A surface that mixes acidic and basic side chains poses an awkward problem for a binder, because each charge buried on binding gives up contact with water and needs a suitable partner in return. The sulfur reduction protein DsrE from Bacteroidota presented such a site, with glutamates, an aspartate and lysines lying beside a few nonpolar residues.

The target sequence, possibly one domain of the protein, was: MKTIFYSTVVIVMTLFTSCGSLAQNTVDTNKNNYVVLTKKVPQLEPIILTAEALKEEDGSNFGQFEVIICGKEIGDITDSSKMNGFIVRAENVGVKLVACGFSLNKFKVDTTKVPDEMKTVENGILYNLQLQKKGYNSLSL

The starting binder, a nanobody, was: QVQLVESGGALVQPGGSLRLSCAASGFTVSRRSMRWYRQAPGKEREWVAGMRRFDGDTSYEDSVKGRFTISRDDARNTVYLQMNSLKPEDTAVYYCNVLVKERYWGQGTQVTVSS

Structure prediction before any mutation:
């Protein structure tokens, strides 16, 4: 049972070095970071439930959790009756909701009705791959 | 009980500056995205500025970019809108807004820009 004690010391040393004062815009590589790409608003239900479970499981190791919404049904994000509950729950757990600007444009969504709680990126597929390059655990539905 | 109280609206000359305050209770401003809207007489309420909970990211309607700044004081549970280089077309009732269970609005504060 001696091997467990040295793992604890290593973890403490790693946490100390991750507290750098200059990195405001960098992803904390000592944490578990997640990105999910979905094409359907109703899938936000199981996605947010997953984020809640991972937050409990990871504890202090829970990092960023981002959800990118793309595809032809993206217009559903403009329906406040569908989206308001998800926005509140996402903010409670620490889920960032991201809209794909390419999809908004291609499917002629009225962008004035997109919740401004959501970040819009130019291309959700590119953004997903950029996050994967930063070591995010990725799932596409 | 969620409550938003706007203050700081006044009559100012064109080119002047004004800071609006939105005092919040019943929730913590740092845990929600916060937003400013305005409504000119006879017009629909329009979005002016927002601050997203995550990243501290701010965004502005095109006509106010570079003139207006949204900010937050977590110790006072208050959101601000700093308005510089004010124009007559900025005349409106200004509202802050939050989504908690539903969208909540304050009663508004009147800003009038005229000579």
């Amino acid at each position: 049972m001696k091997t467990i004690f040295y793992s604890t010391v290593v973890i403490v040393m790693t946490l100390f070095t991750s507290c750098g004062s200059l990195a405001q815009n960098t992803v904390d590589t000592n944490k578990n970071n997640y990105v999910v790409l979905t094409k359907k608003v109703p899938q936000l239900e199981p996605i947010i439930l997953t984020a809640e479970a991972l937050k409990e499981e990871d504890g202090s190791n829970f990092g960023q959790f981002e959800v990118i919404i793309c595809g032809k049904e993206i217009g559903d994000i403009t329906d406040s009756s569908k989206m308001n509950g998800f926005i509140v729950r996402a903010e409670n757990v620490g889920v960032k909701l991201v809209a794909c600007g390419f999809s908004l444009n291609k499917f002629k969504v009225d962008t004035t009705k997109v919740p401004d709680e959501m970040k819009t990126v130019e291309n959700g597929i590119l953004y997903n791959l950029q996050l994967q390059k930063k070591g995010y655990n990725s799932l596409s539905l | 009980q969620v409550q938003l109280v706007e203050s700081g609206g006044a009559l100012v000359q064109p080119g002047g500056s004004l800071r609006l305050s939105c005092a919040a209770s019943g929730f913590t401003v740092s845990r929600r995205s916060m937003r400013w809207y305005r409504q000119a007489p006879g017009k629909e309420r329009e979005w002016v500025a927002g601050m997203r909970r995550f990243d501290g990211d701010t965004s502005y309607e095109d006509s106010v970019k570079g003139r207006f700044t949204i900010s937050r004081d977590d110790a006072r549970n208050t959101v601000y809108l700093q308005m510089n280089s004010l124009k007559p077309e900025d005349t409106a009732v200004y509202y802050c807004n939050v989504l908690v269970k539903e969208r909540y609005w304050g009663q508004g504060t009147q800003v009038t820009v005229s000579s």

Every structure and outcome here came from computer prediction, with nothing measured at the bench. Residues are numbered sequentially along each chain, not by an antibody convention. Each round began from the best design so far and was compared with it, and only improvements were carried forward.

## Round 1: Leu99

The first edit was Leu99 to Trp in the binder's CDR3, where leucine rested against the target's helical residues Asn84, Ile87 and Val88. Predicted binding was about the same, so leucine stayed. The nanobody adopted a different pose, with tryptophan against target Asp116 and Glu117, apparently exchanging one arrangement for a comparable one.

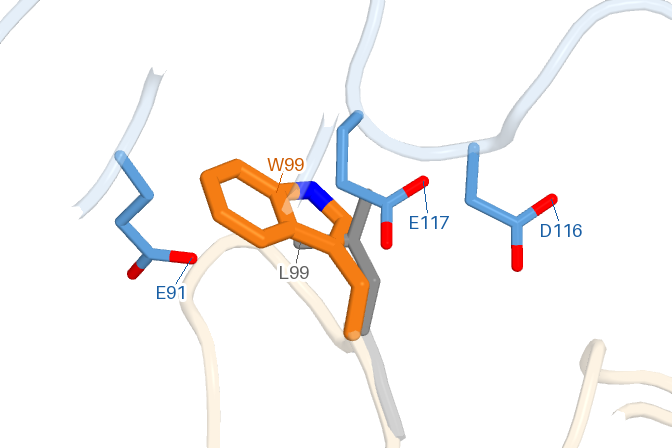
Leu99 to Trp near target Glu91, Asp116 and Glu117, with the old binder laid onto the new pose, the old side chain gray, the new one orange and target residues blue. Dashes in these pictures mark polar contacts in a single prediction; only those that persist from model to model count as bonds in the text.

## Round 2: Arg32

In CDR1, Arg32 to Phe replaced a residue that hydrogen-bonded to target Asn92. The variant was a poorer predicted binder. It could not be placed reliably on the target, perhaps because a phenyl ring cannot supply that hydrogen bond.

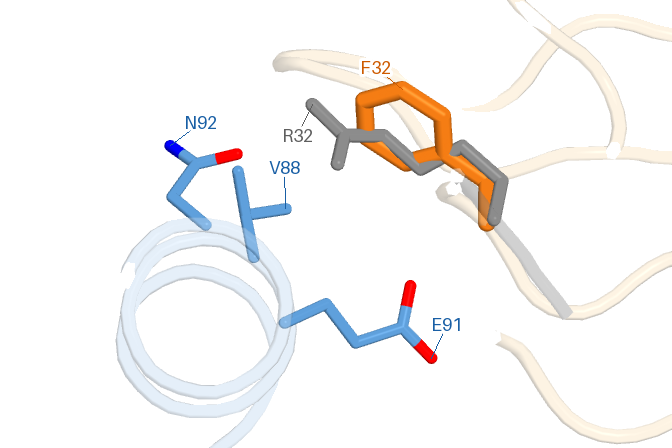
Arg32 to Phe, overlaid on the earlier pose beside target Val88, Glu91 and Asn92.

## Round 3: Arg32 and Phe54

Arg32 to Tyr was paired with Phe54 to Lys in CDR2. The arginine had bonded to target Asn92, while the phenylalanine lay across target Glu91, Gly94, Val95 and Lys96. This design was predicted to bind far more weakly. Its pose was uncertain, and the effects of the two edits could not be separated.

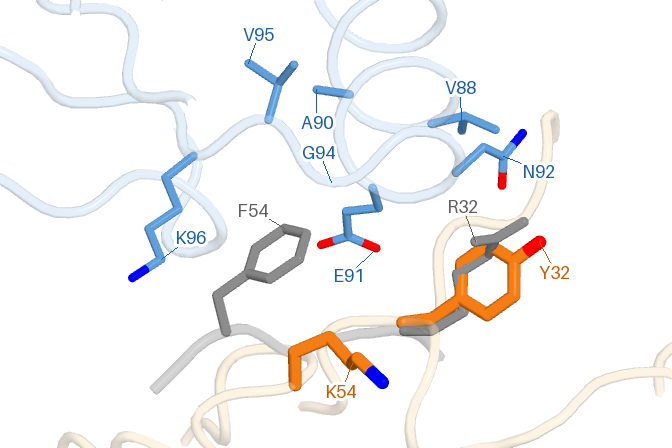
Arg32 to Tyr and Phe54 to Lys, overlaid on the earlier pose near target Glu91, Asn92, Gly94 and Lys96.

## Round 4: Arg35

Arg35 to Asn altered a CDR1 residue that formed salt bridges with Asp116 and Glu117 in a target loop. The result was a better predicted binder, and the edit was kept. Asparagine only grazed those acids, but binder framework residue Tyr37 now met Asp116 and hydrogen-bonded to it. Meanwhile, binder Arg52 lost its bonds to the backbone of target Asp116 and Met118. The smaller side chain may have let the loop settle against the framework, an arrangement seemingly worth more than the salt bridges.

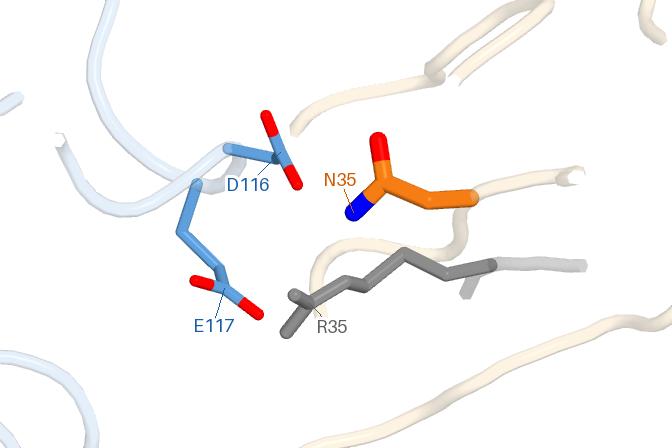
Arg35 to Asn beside target Asp116 and Glu117.

## Round 5: Arg31 and Arg52

Arg31 to Ser and Arg52 to Tyr came together. Arg31 had only brushed target Glu91, whereas Arg52 lay against target Glu117 and Lys119. The variant was predicted to bind more tightly, and both edits were carried forward.

Ser31 remained peripheral. Tyr52 lay along target Glu117, Met118 and Lys119 and hydrogen-bonded to the Met118 backbone, while binder Asp55 and Asp57 gained salt bridges to target Lys96 and Lys119, respectively. Removing positive charge near the lysines plausibly helped, although neither edit was tested alone.

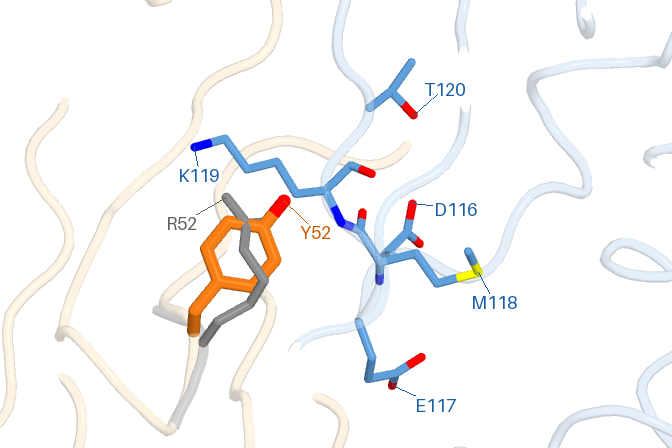
Arg52 to Tyr beside target Glu117, Met118 and Lys119.

## Round 6: Ser33 and Phe54

Ser33 to Val was combined with Phe54 to Thr. Serine had hydrogen-bonded to target Glu91 through both backbone and side chain, and phenylalanine covered target Glu91 and Gly94 through Lys96. Together the edits gave a poorer predicted binder. Valine kept only the backbone bond, and threonine reached only Gly94. Binder Tyr52 also lost contact with target Glu117, and binder Asp55 approached the like charge of target Glu66. Loss of the serine hydroxyl was one possible cause among several.

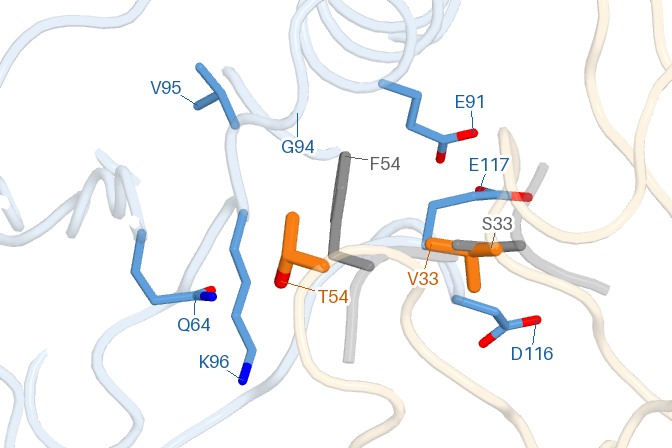
Ser33 to Val and Phe54 to Thr near target Glu91, Gly94, Lys96 and Glu117.

## Round 7: Ser33

Ser33 to Asn changed only the serine, which bonded to target Glu91 and touched Glu117. Binding was predicted to be much weaker. Asparagine preserved the bonds to Glu91 and even reached the Glu117 backbone, but binder Tyr52 lost contact with Glu117, as did binder Phe54 with target Lys96. The larger residue may have displaced its neighbors, though the contacts did not fully explain so large a loss.

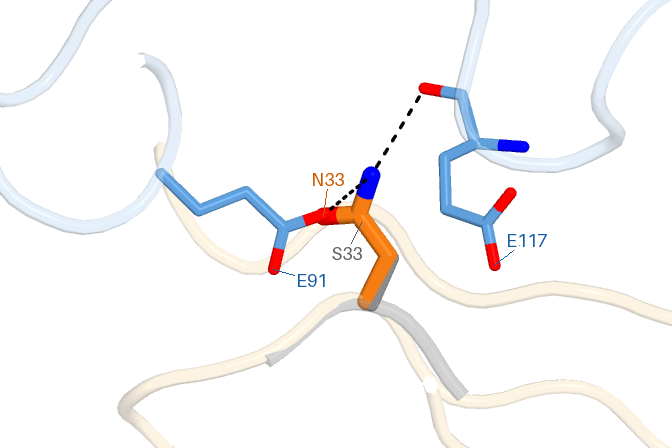
Ser33 to Asn with target Glu91 and Glu117.

## Round 8: Asp57

The CDR2 edit Asp57 to Gln replaced the salt-bridge partner of target Lys119. It produced a far poorer predicted binder. Glutamine made only glancing contact with target Asn25 and Lys119, and binder Tyr52 came away from target Glu117. The charge pair probably helped hold CDR2 in place, which a neutral amide could not do as well.

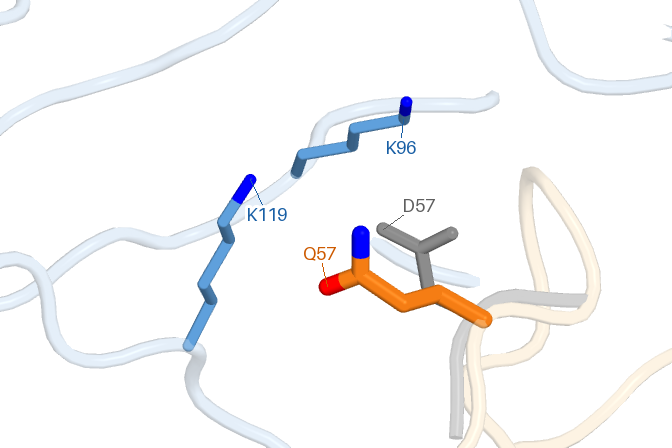
Asp57 to Gln near target Lys96 and Lys119.

## Round 9: Val100

Val100 to Ala shortened a CDR3 side chain that scarcely reached target Val88. Predicted binding was essentially unchanged, and valine was retained. Alanine made the same marginal contact, suggesting that this position contributed little.

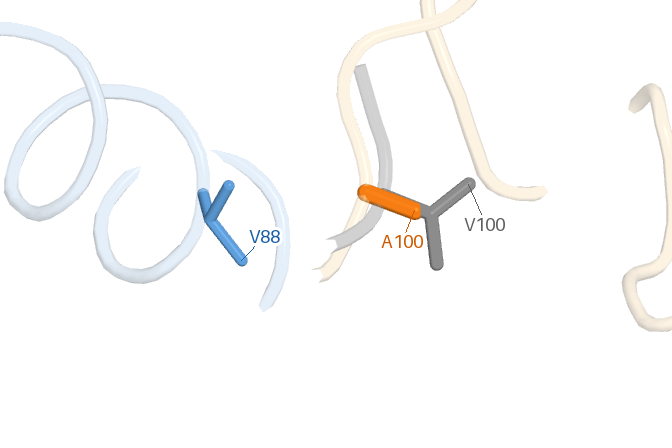
Val100 to Ala beside target Val88.

## Round 10: Asn35

Next came Asn35 to Asp, at a position in light contact with target Asp116 and Glu117. The variant was predicted to bind much more weakly, and no dependable pose emerged. Since aspartate and asparagine are nearly the same size, repulsion from the acidic loop was the likely cause.

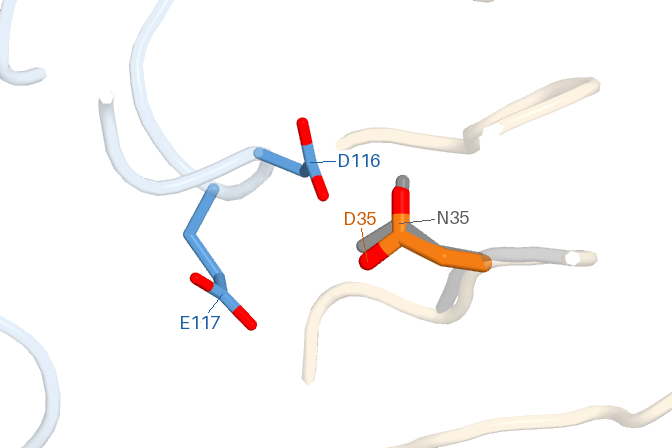
Asn35 to Asp, overlaid on the earlier pose beside target Asp116 and Glu117.

## Round 11: Tyr52 and Asp55

Tyr52 to Asn accompanied Asp55 to Phe. Tyrosine had lain along target Glu117 through Lys119, and aspartate had paired with target Lys96. This was a much poorer predicted binder, with no well-defined placement. Losing the ring, the salt bridge or both could have been responsible.

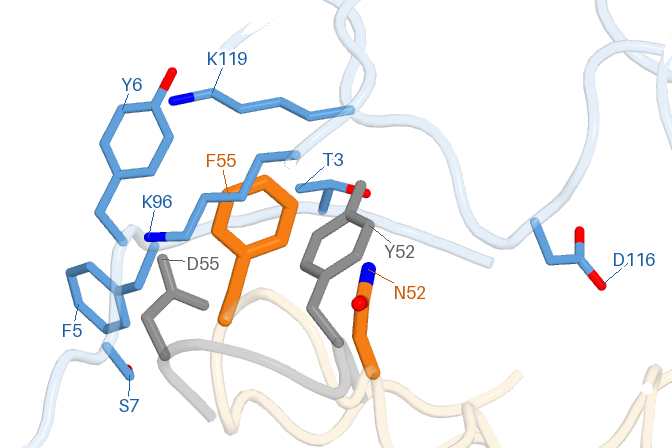
Tyr52 to Asn and Asp55 to Phe, with target residues including Lys96, Asp116 and Lys119.

## Round 12: Arg32

Arg32 to Tyr was now tried alone, replacing the hydrogen-bond partner of target Asn92. Far weaker binding was predicted, and the pose was unresolved. Tyrosine can donate a hydrogen bond, so the position seemed to need something more, perhaps arginine's flexible reach or positive charge.

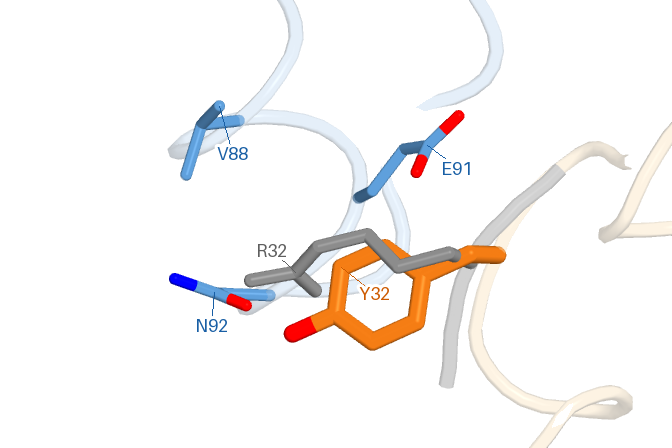
Arg32 to Tyr with target Val88, Glu91 and Asn92.

## Round 13: Tyr52

Tyr52 to Ile exchanged the ring that spanned target Glu117 through Lys119 for a branched aliphatic group. The design was predicted to bind more weakly. Isoleucine still touched Glu117 and Met118 but lost both the Lys119 contact and the bond to the Met118 backbone. Tyrosine's length and hydroxyl apparently offered more than nonpolar contact alone.

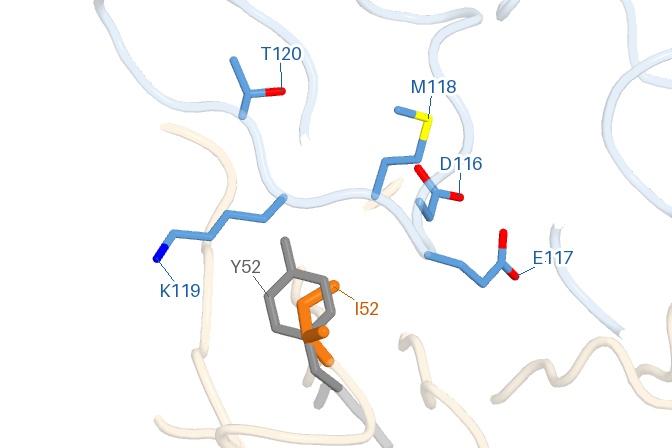
Tyr52 to Ile beside target Glu117, Met118 and Lys119.

## Round 14: Arg103

In CDR3, Arg103 to Gly removed a side chain that formed a salt bridge with target Glu117. A far poorer predicted binder resulted. Its position on the target was uncertain, plausibly because the charge pair was gone, although glycine may also have loosened the loop.

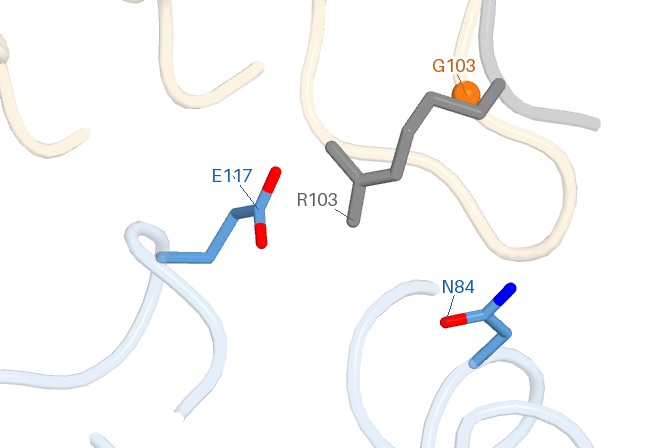
Arg103 to Gly, overlaid on the earlier pose near target Asn84 and Glu117.

## Round 15: Phe54

Phe54 to Pro replaced the ring lying over target Glu91, Gly94, Val95 and Lys96. The variant was predicted to bind more tightly and became the best design so far. Proline touched only Gly94 and Lys96, but binder Arg32 now rested against Glu91, and binder Asp55 against Lys96, despite nearing the negative charge of target Glu66. A compact, rigid residue may have shaped CDR2 so that its neighbors fitted more closely.

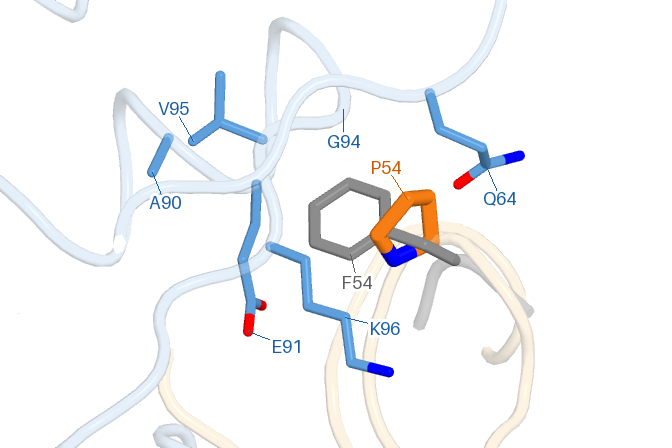
Phe54 to Pro near target Glu91, Gly94, Val95 and Lys96.

## Round 16: Arg103

Arg103 to Pro again changed the CDR3 partner of target Glu117. This design was predicted to bind far more weakly and had no reliable pose. Flexible glycine and rigid proline had now fared alike, pointing to the missing salt bridge, though either could also have disturbed the backbone.

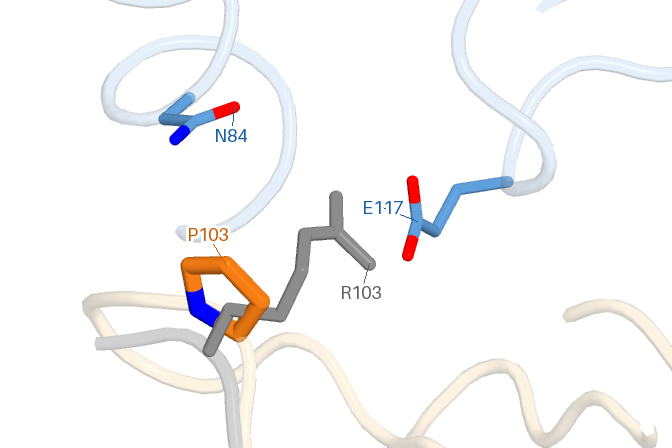
Arg103 to Pro, overlaid on the earlier pose near target Asn84 and Glu117.

## Round 17: Asp57

Asp57 to Gln was repeated in the Pro54 design, where the aspartate paired with both Lys96 and Lys119 of the target. Once more it made a much poorer predicted binder. This time no clear binding arrangement emerged, consistent with a need for negative charge between the lysines.

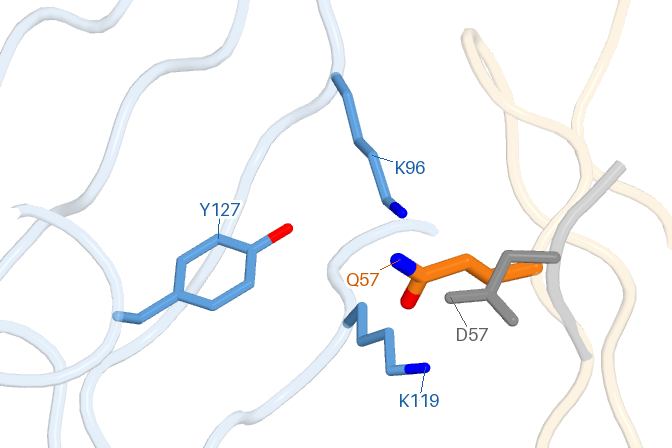
Asp57 to Gln, overlaid on the earlier pose near target Lys96, Lys119 and Tyr127.

## Round 18: Arg32

Arg32 to Asn shortened the side chain that lay against target Glu91 and bonded to Asn92. Predicted binding was much weaker. Asparagine hydrogen-bonded to Glu91 but no longer reached Asn92. As with the aromatic replacements, the likely deficit was a long, flexible, positively charged side chain.

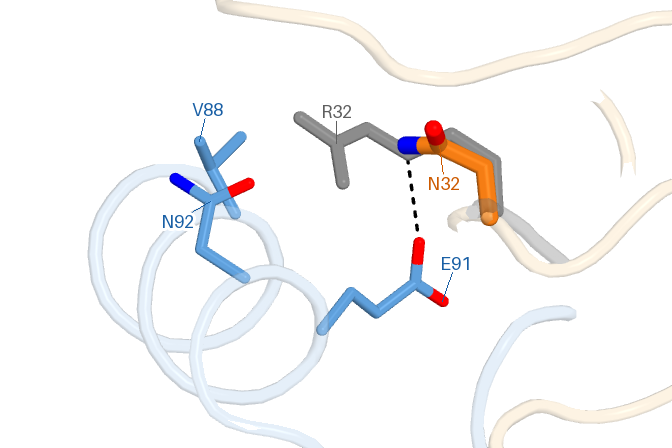
Arg32 to Asn with target Val88, Glu91 and Asn92.

## What the predictions favored

The best design overall came from round 15 and carried Arg31 to Ser, Arg35 to Asn, Arg52 to Tyr and Phe54 to Pro. It was a far better predicted binder than the starting nanobody, and its interface was modelled with confidence.

Its sequence was: QVQLVESGGALVQPGGSLRLSCAASGFTVSSRSMNWYRQAPGKEREWVAGMYRPDGDTSYEDSVKGRFTISRDDARNTVYLQMNSLKPEDTAVYYCNVLVKERYWGQGTQVTVSS

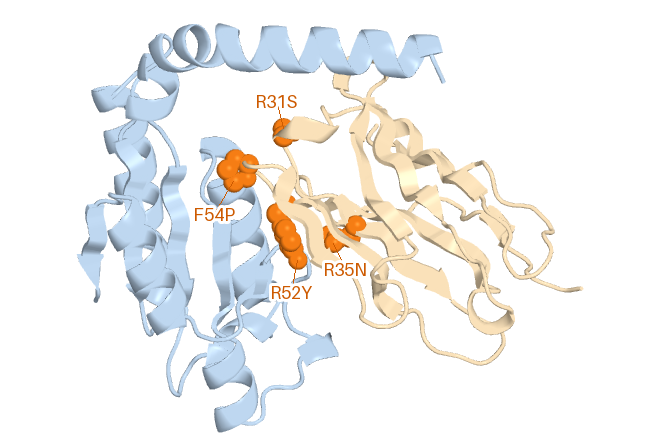
The final complex, with the target pale blue, the binder pale orange and side chains that differ from the start shown as orange spheres.

The predictions favored charges matched to their local partners: binder Arg32 at target Glu91 and Asn92, binder Arg103 at target Glu117, and binder Asp57 between target Lys96 and Lys119. Binder Asp55 also paired with Lys96, but was never edited alone. Among these charges, the preferred binder residues were a small hydroxyl-bearing serine at 33, a tyrosine at 52 and a compact proline at 54. A neutral asparagine was favored at 35, with framework Tyr37 and Trp47 meeting target Asp116.

The edits to avoid were aromatic or short neutral residues at binder position 32, enlargement at 33, negative charge at 35, loss of the tyrosine at 52, and removal of the charge at 57 or 103. Positions 99 and 100 each tolerated the one replacement tried. At 35 and 54, smaller residues with less direct contact improved predicted binding, so the fit of the neighbors appeared to matter as much as the contacts of the edited residue itself.